Side-chain substitutions in an antibody against a Methylobacterium LprI-domain protein

The target is a lysozyme inhibitor LprI N-terminal domain-containing protein from Methylobacterium, and the binder is an antibody Fv. Every structure and binding effect described here is computed rather than measured.

Target sequence: MNAQRLVETEHRLALADRAWRAEVQRLHGPDGVLLHGYGPLGRGEPGTPQRMVYEARRAAVAAWRQVRARGISAA

Starting design: VH: EVQLVQSGAEVKKPGSSVKVSCKASGGIFSINGFSWVRQAPGQGLEWMGVIDPFSGATNYAQKFQGRVTITADESTSTAYMELSSLRSEDTAVYYCARGGETDSGFAIDYWGQGTLVTVSS VL: NFMLTQPHSVSESPGKTVTISCTRSSGSIDDQPVQWYQQRPGSAPTTVIYENSKRASGVPDRFSGSIDSSSNSASLTISGLKTEDEADYYCQSYDDTSTQYVFGGGTKLTVL

Computed backbone of the complex, before any changes:
Amino acid sequence: MNAQRLVETEHRLALADRAWRAEVQRLHGPDGVLLHGYGPLGRGEPGTPQRMVYEARRAAVAAWRQVRARGISAA
Amino acid sequence: EVQLVQSGAEVKKPGSSVKVSCKASGGIFSINGFSWVRQAPGQGLEWMGVIDPFSGATNYAQKFQGRVTITADESTSTAYMELSSLRSEDTAVYYCARGGETDSGFAIDYWGQGTLVTVSS
Amino acid sequence: NFMLTQPHSVSESPGKTVTISCTRSSGSIDDQPVQWYQQRPGSAPTTVIYENSKRASGVPDRFSGSIDSSSNSASLTISGLKTEDEADYYCQSYDDTSTQYVFGGGTKLTVL
Repeated sequence: MNAQRLVETEHRLALADRAWRAEVQRLHGPDGVLLHGYGPLGRGEPGTPQRMVYEARRAAVAAWRQVRARGISAA
Repeated sequence: EVQLVQSGAEVKKPGSSVKVSCKASGGIFSINGFSWVRQAPGQGLEWMGVIDPFSGATNYAQKFQGRVTITADESTSTAYMELSSLRSEDTAVYYCARGGETDSGFAIDYWGQGTLVTVSS
Repeated sequence: NFMLTQPHSVSESPGKTVTISCTRSSGSIDDQPVQWYQQRPGSAPTTVIYENSKRASGVPDRFSGSIDSSSNSASLTISGLKTEDEADYYCQSYDDTSTQYVFGGGTKLTVL
């Protein structure tokens, strides 16, 4: 596994997660992520800023998972 | 790779408290919540509560409200669960559990090895 | 608050197919994703299905998950049963109204 790729995908995931959390908390309060964020409230409506950060986070999770899965297989 | 390593087994007297630790390695500590789930001998999984390590916010199962305290320490990448006023019915294996591989934060991707807490007179 | 009801036990022969149900008592099974966990004797649980039908990393494709809105239930289906599949299986979802994680009671799978 390329250690640089793992660090890069973890960094991108952290940034995307923070952006998504900020938007959920702005709309639904400081506990919004913990209580509701992983359901419909965290996704937002198509074409909204909330949906944009949600989709970016989904993509970052998928990229990070892919790099980790290759690491697990290689071991 | 994400690993959750819990503190060792404990034997406790009724009325005392127990504090179990869960050290996370790999991944990003603040991105997903830490849940605690217990399992009494021969019984099913029972959710106790969750902490968001990013905000420190907690949410507890109704059954354990007032007896459970969940905390997290980002500097050591460790979550803790403290259960007070122990009774024999609290004898169980206590698991820490965490999301991380999914975009559903209400899902669990990683489980600790479990910590047996025995409450006996 | 809703409950997730599973059969207490199911059994089937090696090579056959088993389906384990998980019925939601109130509200819609479609409201929140359903996860499935496998727990072999003496071990911690592991995740096999998340978001209704997605397999966790390393889980063979003979494990599948599905949702049936008309019966208000989720199902875990295991085809080509192997003896190592003998375990307890738990479904799990989230009650957004009471803000509680909800586990099914568990199903013991015996492979005869």

Residues are numbered sequentially along each chain, and those labelled heavy-chain or light-chain belong to the antibody.

The starting design sits on a largely helical surface. In CDR-H1, heavy-chain Ile28 and Ile31 lie against the target helix bearing Glu10, Leu13 and Asp17. In CDR-H2, heavy-chain Asp52 forms a salt bridge with target Arg21, while CDR-H3 reaches target Arg58 and Arg65. Both chains gather around a patch made of target Leu34, Leu35, His36 and Tyr38. There, heavy-chain Val50, Asn59 and Phe106 and light-chain Thr99 supply packing, and light-chain Tyr94 and Asp96 supply hydrogen bonds. Each candidate is made from, and compared with, the best design so far, called the incumbent.

1. Carrying heavy-chain T58Q, the binder is predicted to be about unchanged in binding relative to the incumbent. Threonine at this CDR-H2 position only grazes target Leu34, and the longer glutamine does the same. A hydrogen bond appears elsewhere, between heavy-chain Tyr110 and target Arg68, without evident benefit. The starting design remains the incumbent.

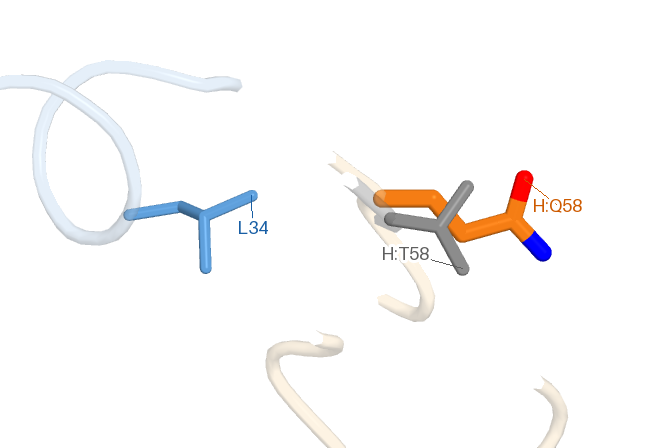
Heavy-chain T58Q beside target Leu34, with the old side chain in gray, the new one in orange and the target in blue. Here and below, any dashes link polar atoms that lie close in one sampled model; the discussion ignores those that don't recur across predictions.

2. Versus the incumbent, the candidate with heavy-chain I31W and D52N is predicted to be a far weaker binder. Heavy-chain Ile31 rests against target Leu13 and Asp17 and hydrogen-bonds through its backbone to target Arg21, the salt-bridge partner of heavy-chain Asp52. With a bulky indole added and a charge removed, the antibody can no longer be placed reliably on the target. This candidate alone cannot separate the two effects, and neither substitution is kept.

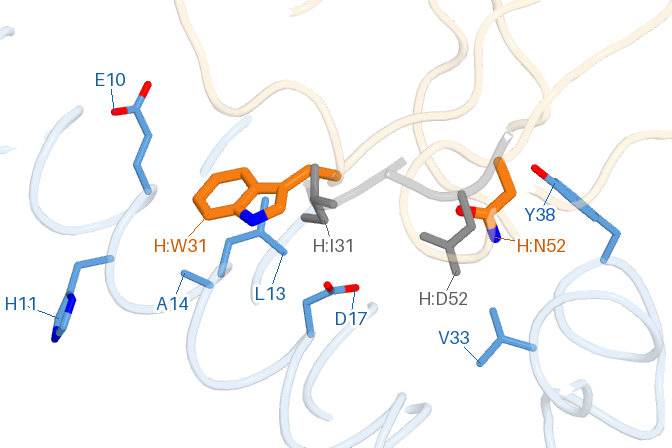
Heavy-chain I31W and D52N, with target residues including Leu13, Asp17, Val33 and Tyr38.

3. Our model estimates that heavy-chain D52N on its own greatly diminishes binding. The aspartate pairs with target Arg21 and touches target Leu34, whereas the asparagine candidate has no dependable pose. Asparagine is nearly the same size but neutral, so the negative charge is probably what matters. This substitution could account for the previous loss, leaving the effect of heavy-chain I31W unknown. The aspartate stays.

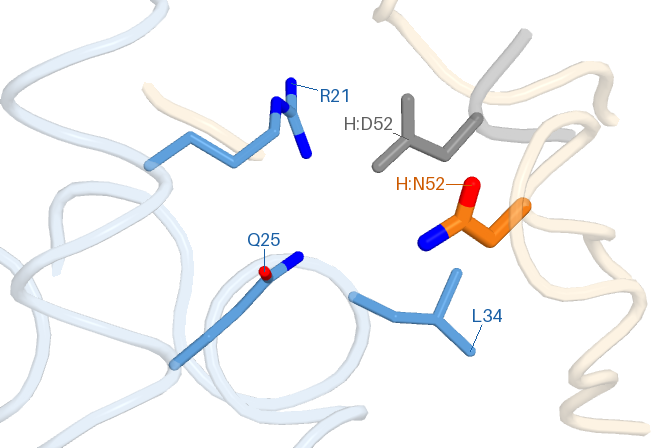
Heavy-chain D52N with target Arg21, Gln25 and Leu34.

4. With light-chain Y94L, the binder is predicted to be impaired relative to the incumbent. This CDR-L3 tyrosine hydrogen-bonds to the backbone of target Leu35. Leucine has neither the hydroxyl nor the flat ring, and the modelled complex is too uncertain to show which is missed. The substitution is dropped.

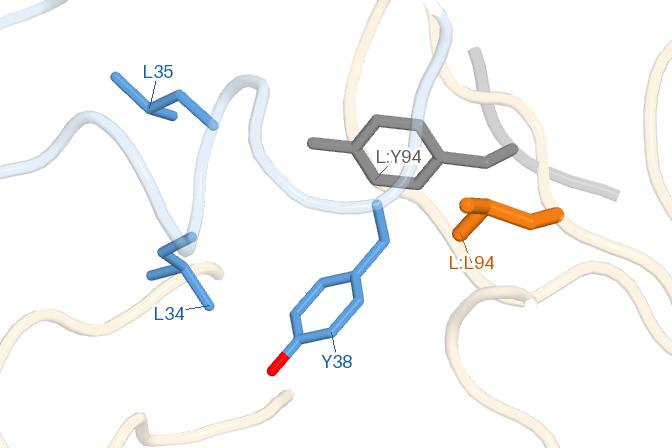
Light-chain Y94L with target Leu34, Leu35 and Tyr38.

5. Against the incumbent, the heavy-chain G33L candidate is expected to be the stronger binder. Glycine at this CDR-H1 position makes no consistent contact, while leucine reaches target Leu34 and Tyr38, plausibly filling a gap beside two hydrophobic side chains. Elsewhere, heavy-chain Glu101 gains a backbone hydrogen bond to target Arg57, contact with Val61 and a salt bridge with Arg65. Heavy-chain Asn59 loses touch with target Leu34 and Leu35, and heavy-chain Phe106 with Leu35. This candidate becomes the incumbent.

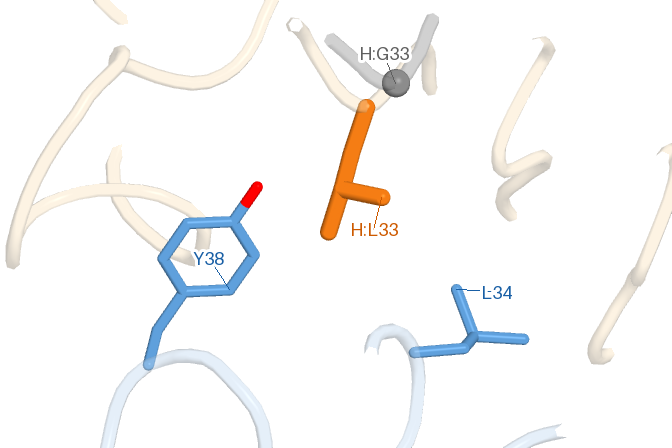
Heavy-chain G33L with target Leu34 and Tyr38.

6. Our model estimates that light-chain Y94F leaves binding about the same. In the new incumbent the tyrosine only brushes target Leu34 and Leu35, and phenylalanine makes no lasting contact, though light-chain Thr99 gains one with target Leu34. Taken with the leucine result, this suggests that the aromatic ring matters more than the hydroxyl, perhaps by supporting the surrounding loops. Tyrosine is retained.

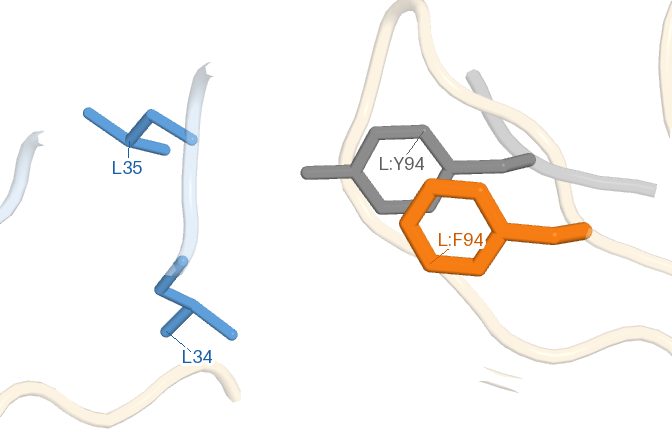
Light-chain Y94F with target Leu34 and Leu35.

7. Carrying heavy-chain I28V and E101D, the binder is greatly improved over the incumbent in predicted binding. In CDR-H1, isoleucine lies against target Glu10 and Leu13, whereas the smaller valine meets target Trp64. In CDR-H3, aspartate gives up the glutamate's contact with that tryptophan but keeps its interactions with target Arg57, Val61 and Arg65. The backbone of heavy-chain Ile31 trades its hydrogen bond to target Arg21 for one to Tyr38, and heavy-chain Asn59 and Phe106 regain target Leu35. The shorter side chains may let the loops settle more snugly, but neither can be credited alone. Both are carried forward.

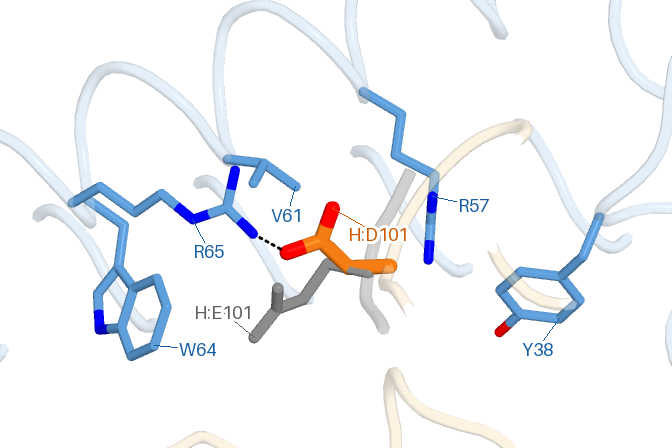
Heavy-chain E101D with target Tyr38, Arg57, Val61, Trp64 and Arg65.

8. Versus the incumbent, the heavy-chain S104G candidate is computed to be much the weaker binder. The serine only skims target Tyr38 and glycine has no stable contact, so direct interactions do not explain the loss. Glycine allows more backbone freedom, which may make the bound shape of CDR-H3 costlier to hold. Serine stays.

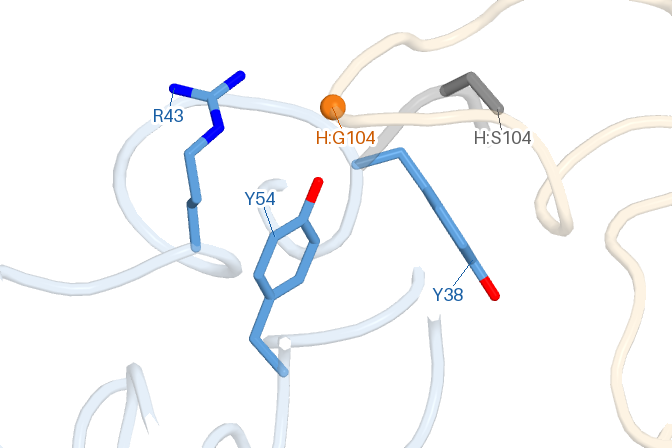
Heavy-chain S104G with target Tyr38, Arg43 and Tyr54, the old binder superimposed on the new pose.

9. Our model estimates that light-chain D96F sharply diminishes binding. This CDR-L3 aspartate hydrogen-bonds to target His36. Phenylalanine instead lays its ring against target His36, Gly39 and Pro40. The wider contact apparently does not make up for replacing a small, charged group with a large, nonpolar one, and the incumbent stands.

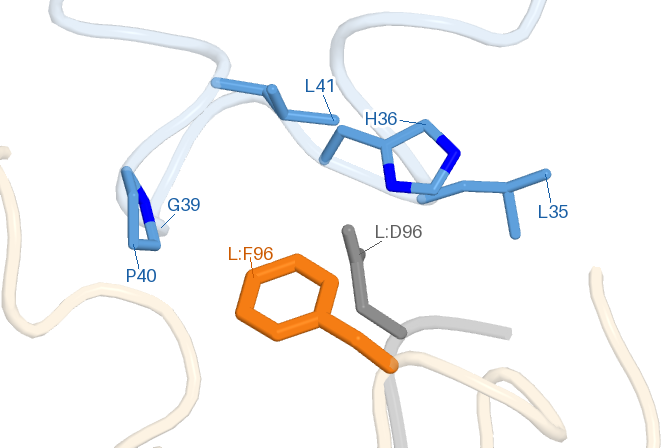
Light-chain D96F with target Leu35, His36, Gly39, Pro40 and Leu41.

10. With light-chain D96Y, the binder is predicted to be severely impaired relative to the incumbent. Like aspartate, tyrosine hydrogen-bonds to target His36, and it also presses against that histidine and target Leu41. A missing hydrogen bond therefore cannot explain both aromatic results. Excess bulk or the loss of negative charge is more likely, and aspartate is again retained.

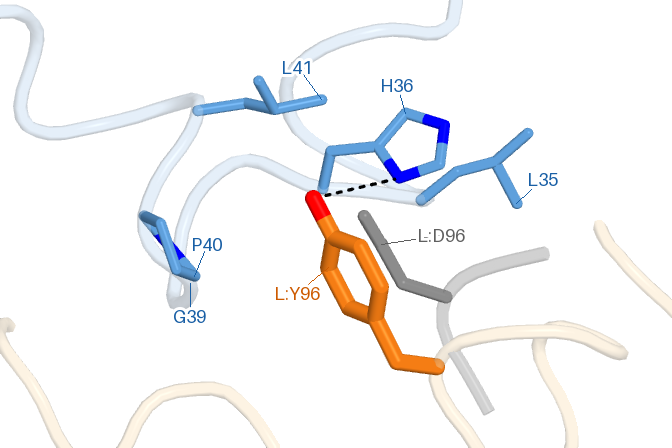
Light-chain D96Y with target Leu35, His36, Gly39, Pro40 and Leu41.

11. Compared with the incumbent, the light-chain T99Y candidate is predicted to bind more strongly. Threonine at this CDR-L3 position touches target Leu35, while tyrosine spans both Leu35 and His36, a surface that seems to suit a broad ring. Heavy-chain Phe106 also gains a backbone-to-backbone hydrogen bond with target Tyr38. Some contacts are lost, including the hydrogen bond from light-chain Asp96 to target His36, another sign that this bond is dispensable. The candidate becomes the incumbent.

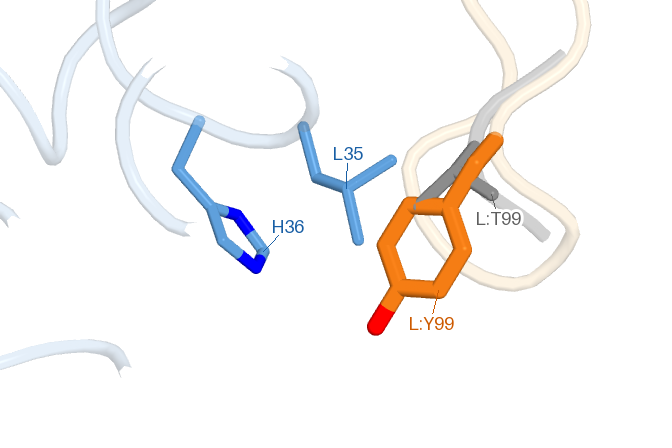
Light-chain T99Y with target Leu35 and His36.

12. Our model estimates that heavy-chain D103A makes little difference to binding. In the incumbent, this CDR-H3 aspartate lies against target Tyr54 and hydrogen-bonds to it. Alanine loses the bond but keeps the contact, touches target Tyr38 and makes a backbone hydrogen bond to target Arg43. The gains and the loss may roughly cancel, and the substitution is not adopted.

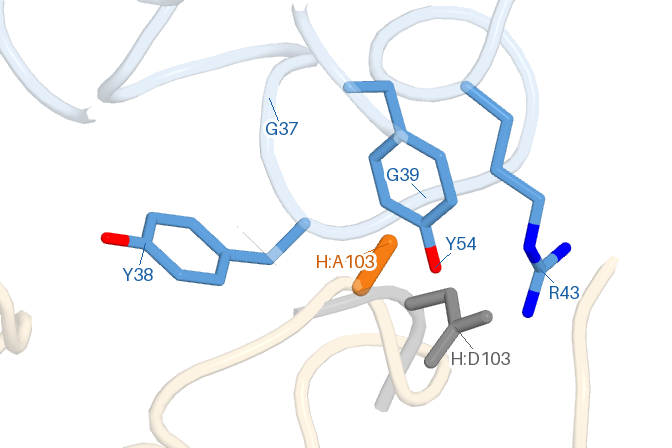
Heavy-chain D103A with target Gly37, Tyr38, Gly39, Arg43 and Tyr54.

13. Carrying heavy-chain D101R, the binder is about level with the incumbent in modelled binding. The aspartate forms a salt bridge with target Arg65. Arginine pairs instead with target Glu10, lies along target Leu13 and Trp64, and reaches Arg65 through a backbone hydrogen bond. The pose shifts, taking heavy-chain Val28 away from target Leu13 and Trp64 and toward Ala14. The reversed charge seems to be tolerated because it finds a different partner. Aspartate stays.

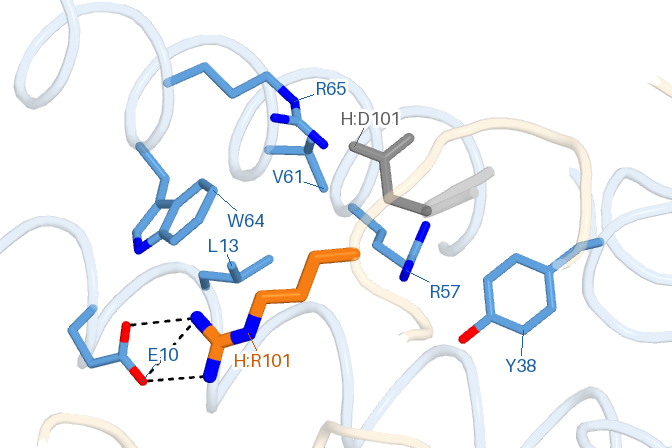
Heavy-chain D101R with target residues including Glu10, Leu13, Trp64 and Arg65.

14. Versus the incumbent, the heavy-chain G27W candidate is expected to be about an equally good binder. Glycine at this CDR-H1 position scarcely reaches target Trp64, whereas tryptophan rests against it. Meanwhile heavy-chain Leu33 loses its contact with target Leu34, which may offset the new aromatic packing. The incumbent is unchanged.

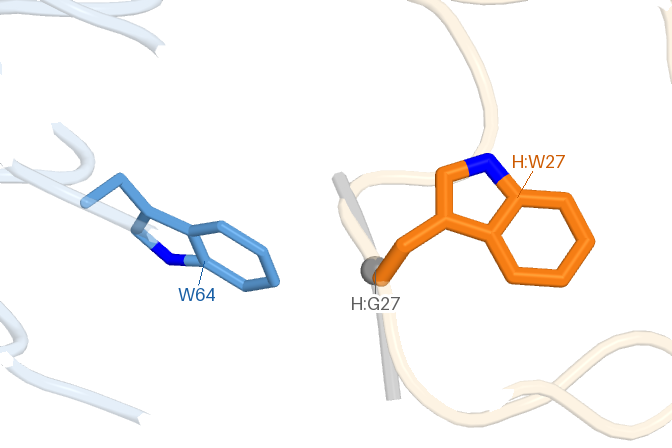
Heavy-chain G27W with target Trp64.

15. Our model estimates that heavy-chain N32K together with light-chain Y99M greatly diminishes binding. In CDR-H1, the asparagine's glancing contact with target Tyr38 gives way to a lysine just within reach of target Arg21, bringing like charges close. In CDR-L3, methionine keeps target Leu35 but exchanges His36 for Asp31 and Leu34. Heavy-chain Val28 also parts from target Leu13 and Trp64. Charge repulsion, the missing ring or both could be responsible, and neither substitution is kept.

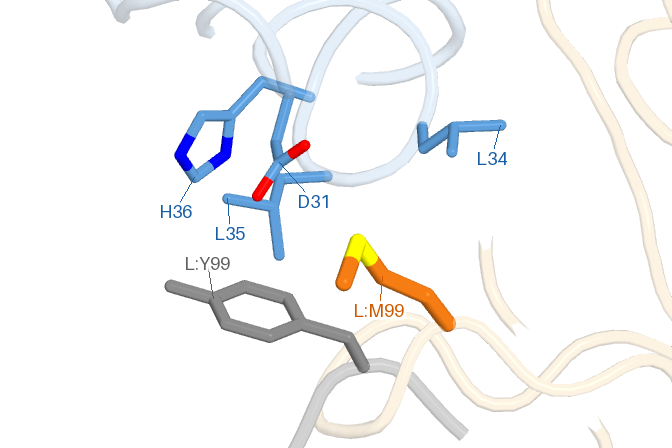
Light-chain Y99M with target Asp31, Leu34, Leu35 and His36.

16. With light-chain Y94T, the binder is predicted to be heavily impaired relative to the incumbent. Here the tyrosine hydrogen-bonds to the backbone of target Leu35, while the much shorter threonine has no persistent contact. Heavy-chain Asn59 also loses target Leu35, and heavy-chain Phe106 loses its backbone bond with target Tyr38. Of the replacements tried, only phenylalanine is tolerated, which again points to a supporting role for the ring. Tyrosine stays.

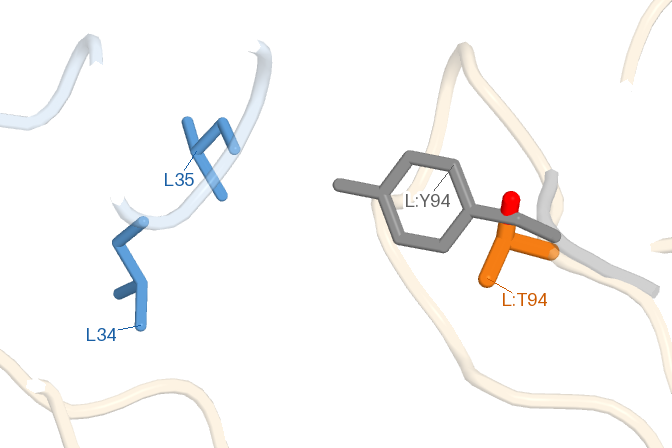
Light-chain Y94T with target Leu34 and Leu35.

The best design overall is candidate 11, which carries heavy-chain I28V, G33L and E101D and light-chain T99Y. It is predicted to bind far better than the starting design, and its interface is modelled with confidence.

Final design: VH: EVQLVQSGAEVKKPGSSVKVSCKASGGVFSINLFSWVRQAPGQGLEWMGVIDPFSGATNYAQKFQGRVTITADESTSTAYMELSSLRSEDTAVYYCARGGDTDSGFAIDYWGQGTLVTVSS VL: NFMLTQPHSVSESPGKTVTISCTRSSGSIDDQPVQWYQQRPGSAPTTVIYENSKRASGVPDRFSGSIDSSSNSASLTISGLKTEDEADYYCQSYDDTSYQYVFGGGTKLTVL

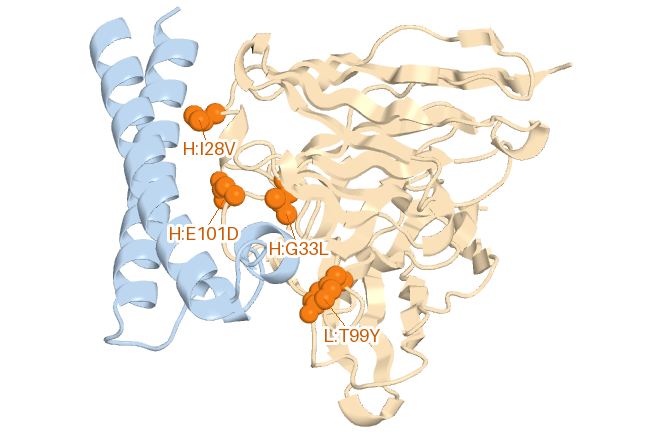
The whole final complex, with the target in pale blue, the binder in pale orange and the side chains that differ from the start as orange spheres.

Against this target, the predictions favor hydrophobic and aromatic cover for the patch formed by its Leu34, Leu35, His36 and Tyr38. Leucine at heavy-chain 33 and tyrosine at light-chain 99 provide that cover alongside heavy-chain Phe106, while the CDR-H3 backbone hydrogen-bonds to the backbone of target Tyr38. They also favor a negative charge at heavy-chain 52, facing target Arg21, and an aromatic ring at light-chain 94. Near target Trp64 and Arg65, the shorter heavy-chain Val28 and Asp101 are favored as a pair, although arginine at 101 does about as well in a shifted pose.

The predictions argue against neutralizing heavy-chain Asp52, putting glycine at heavy-chain 104, removing the ring at light-chain 94, placing a bulky aromatic at light-chain 96, or combining heavy-chain Lys32 with light-chain Met99. The substitutions tried at heavy-chain 27, 58 and 103 make little computed difference. Added contact alone is a poor guide here: the larger side chains that improve predicted binding both lie against the target's Leu34 or Leu35.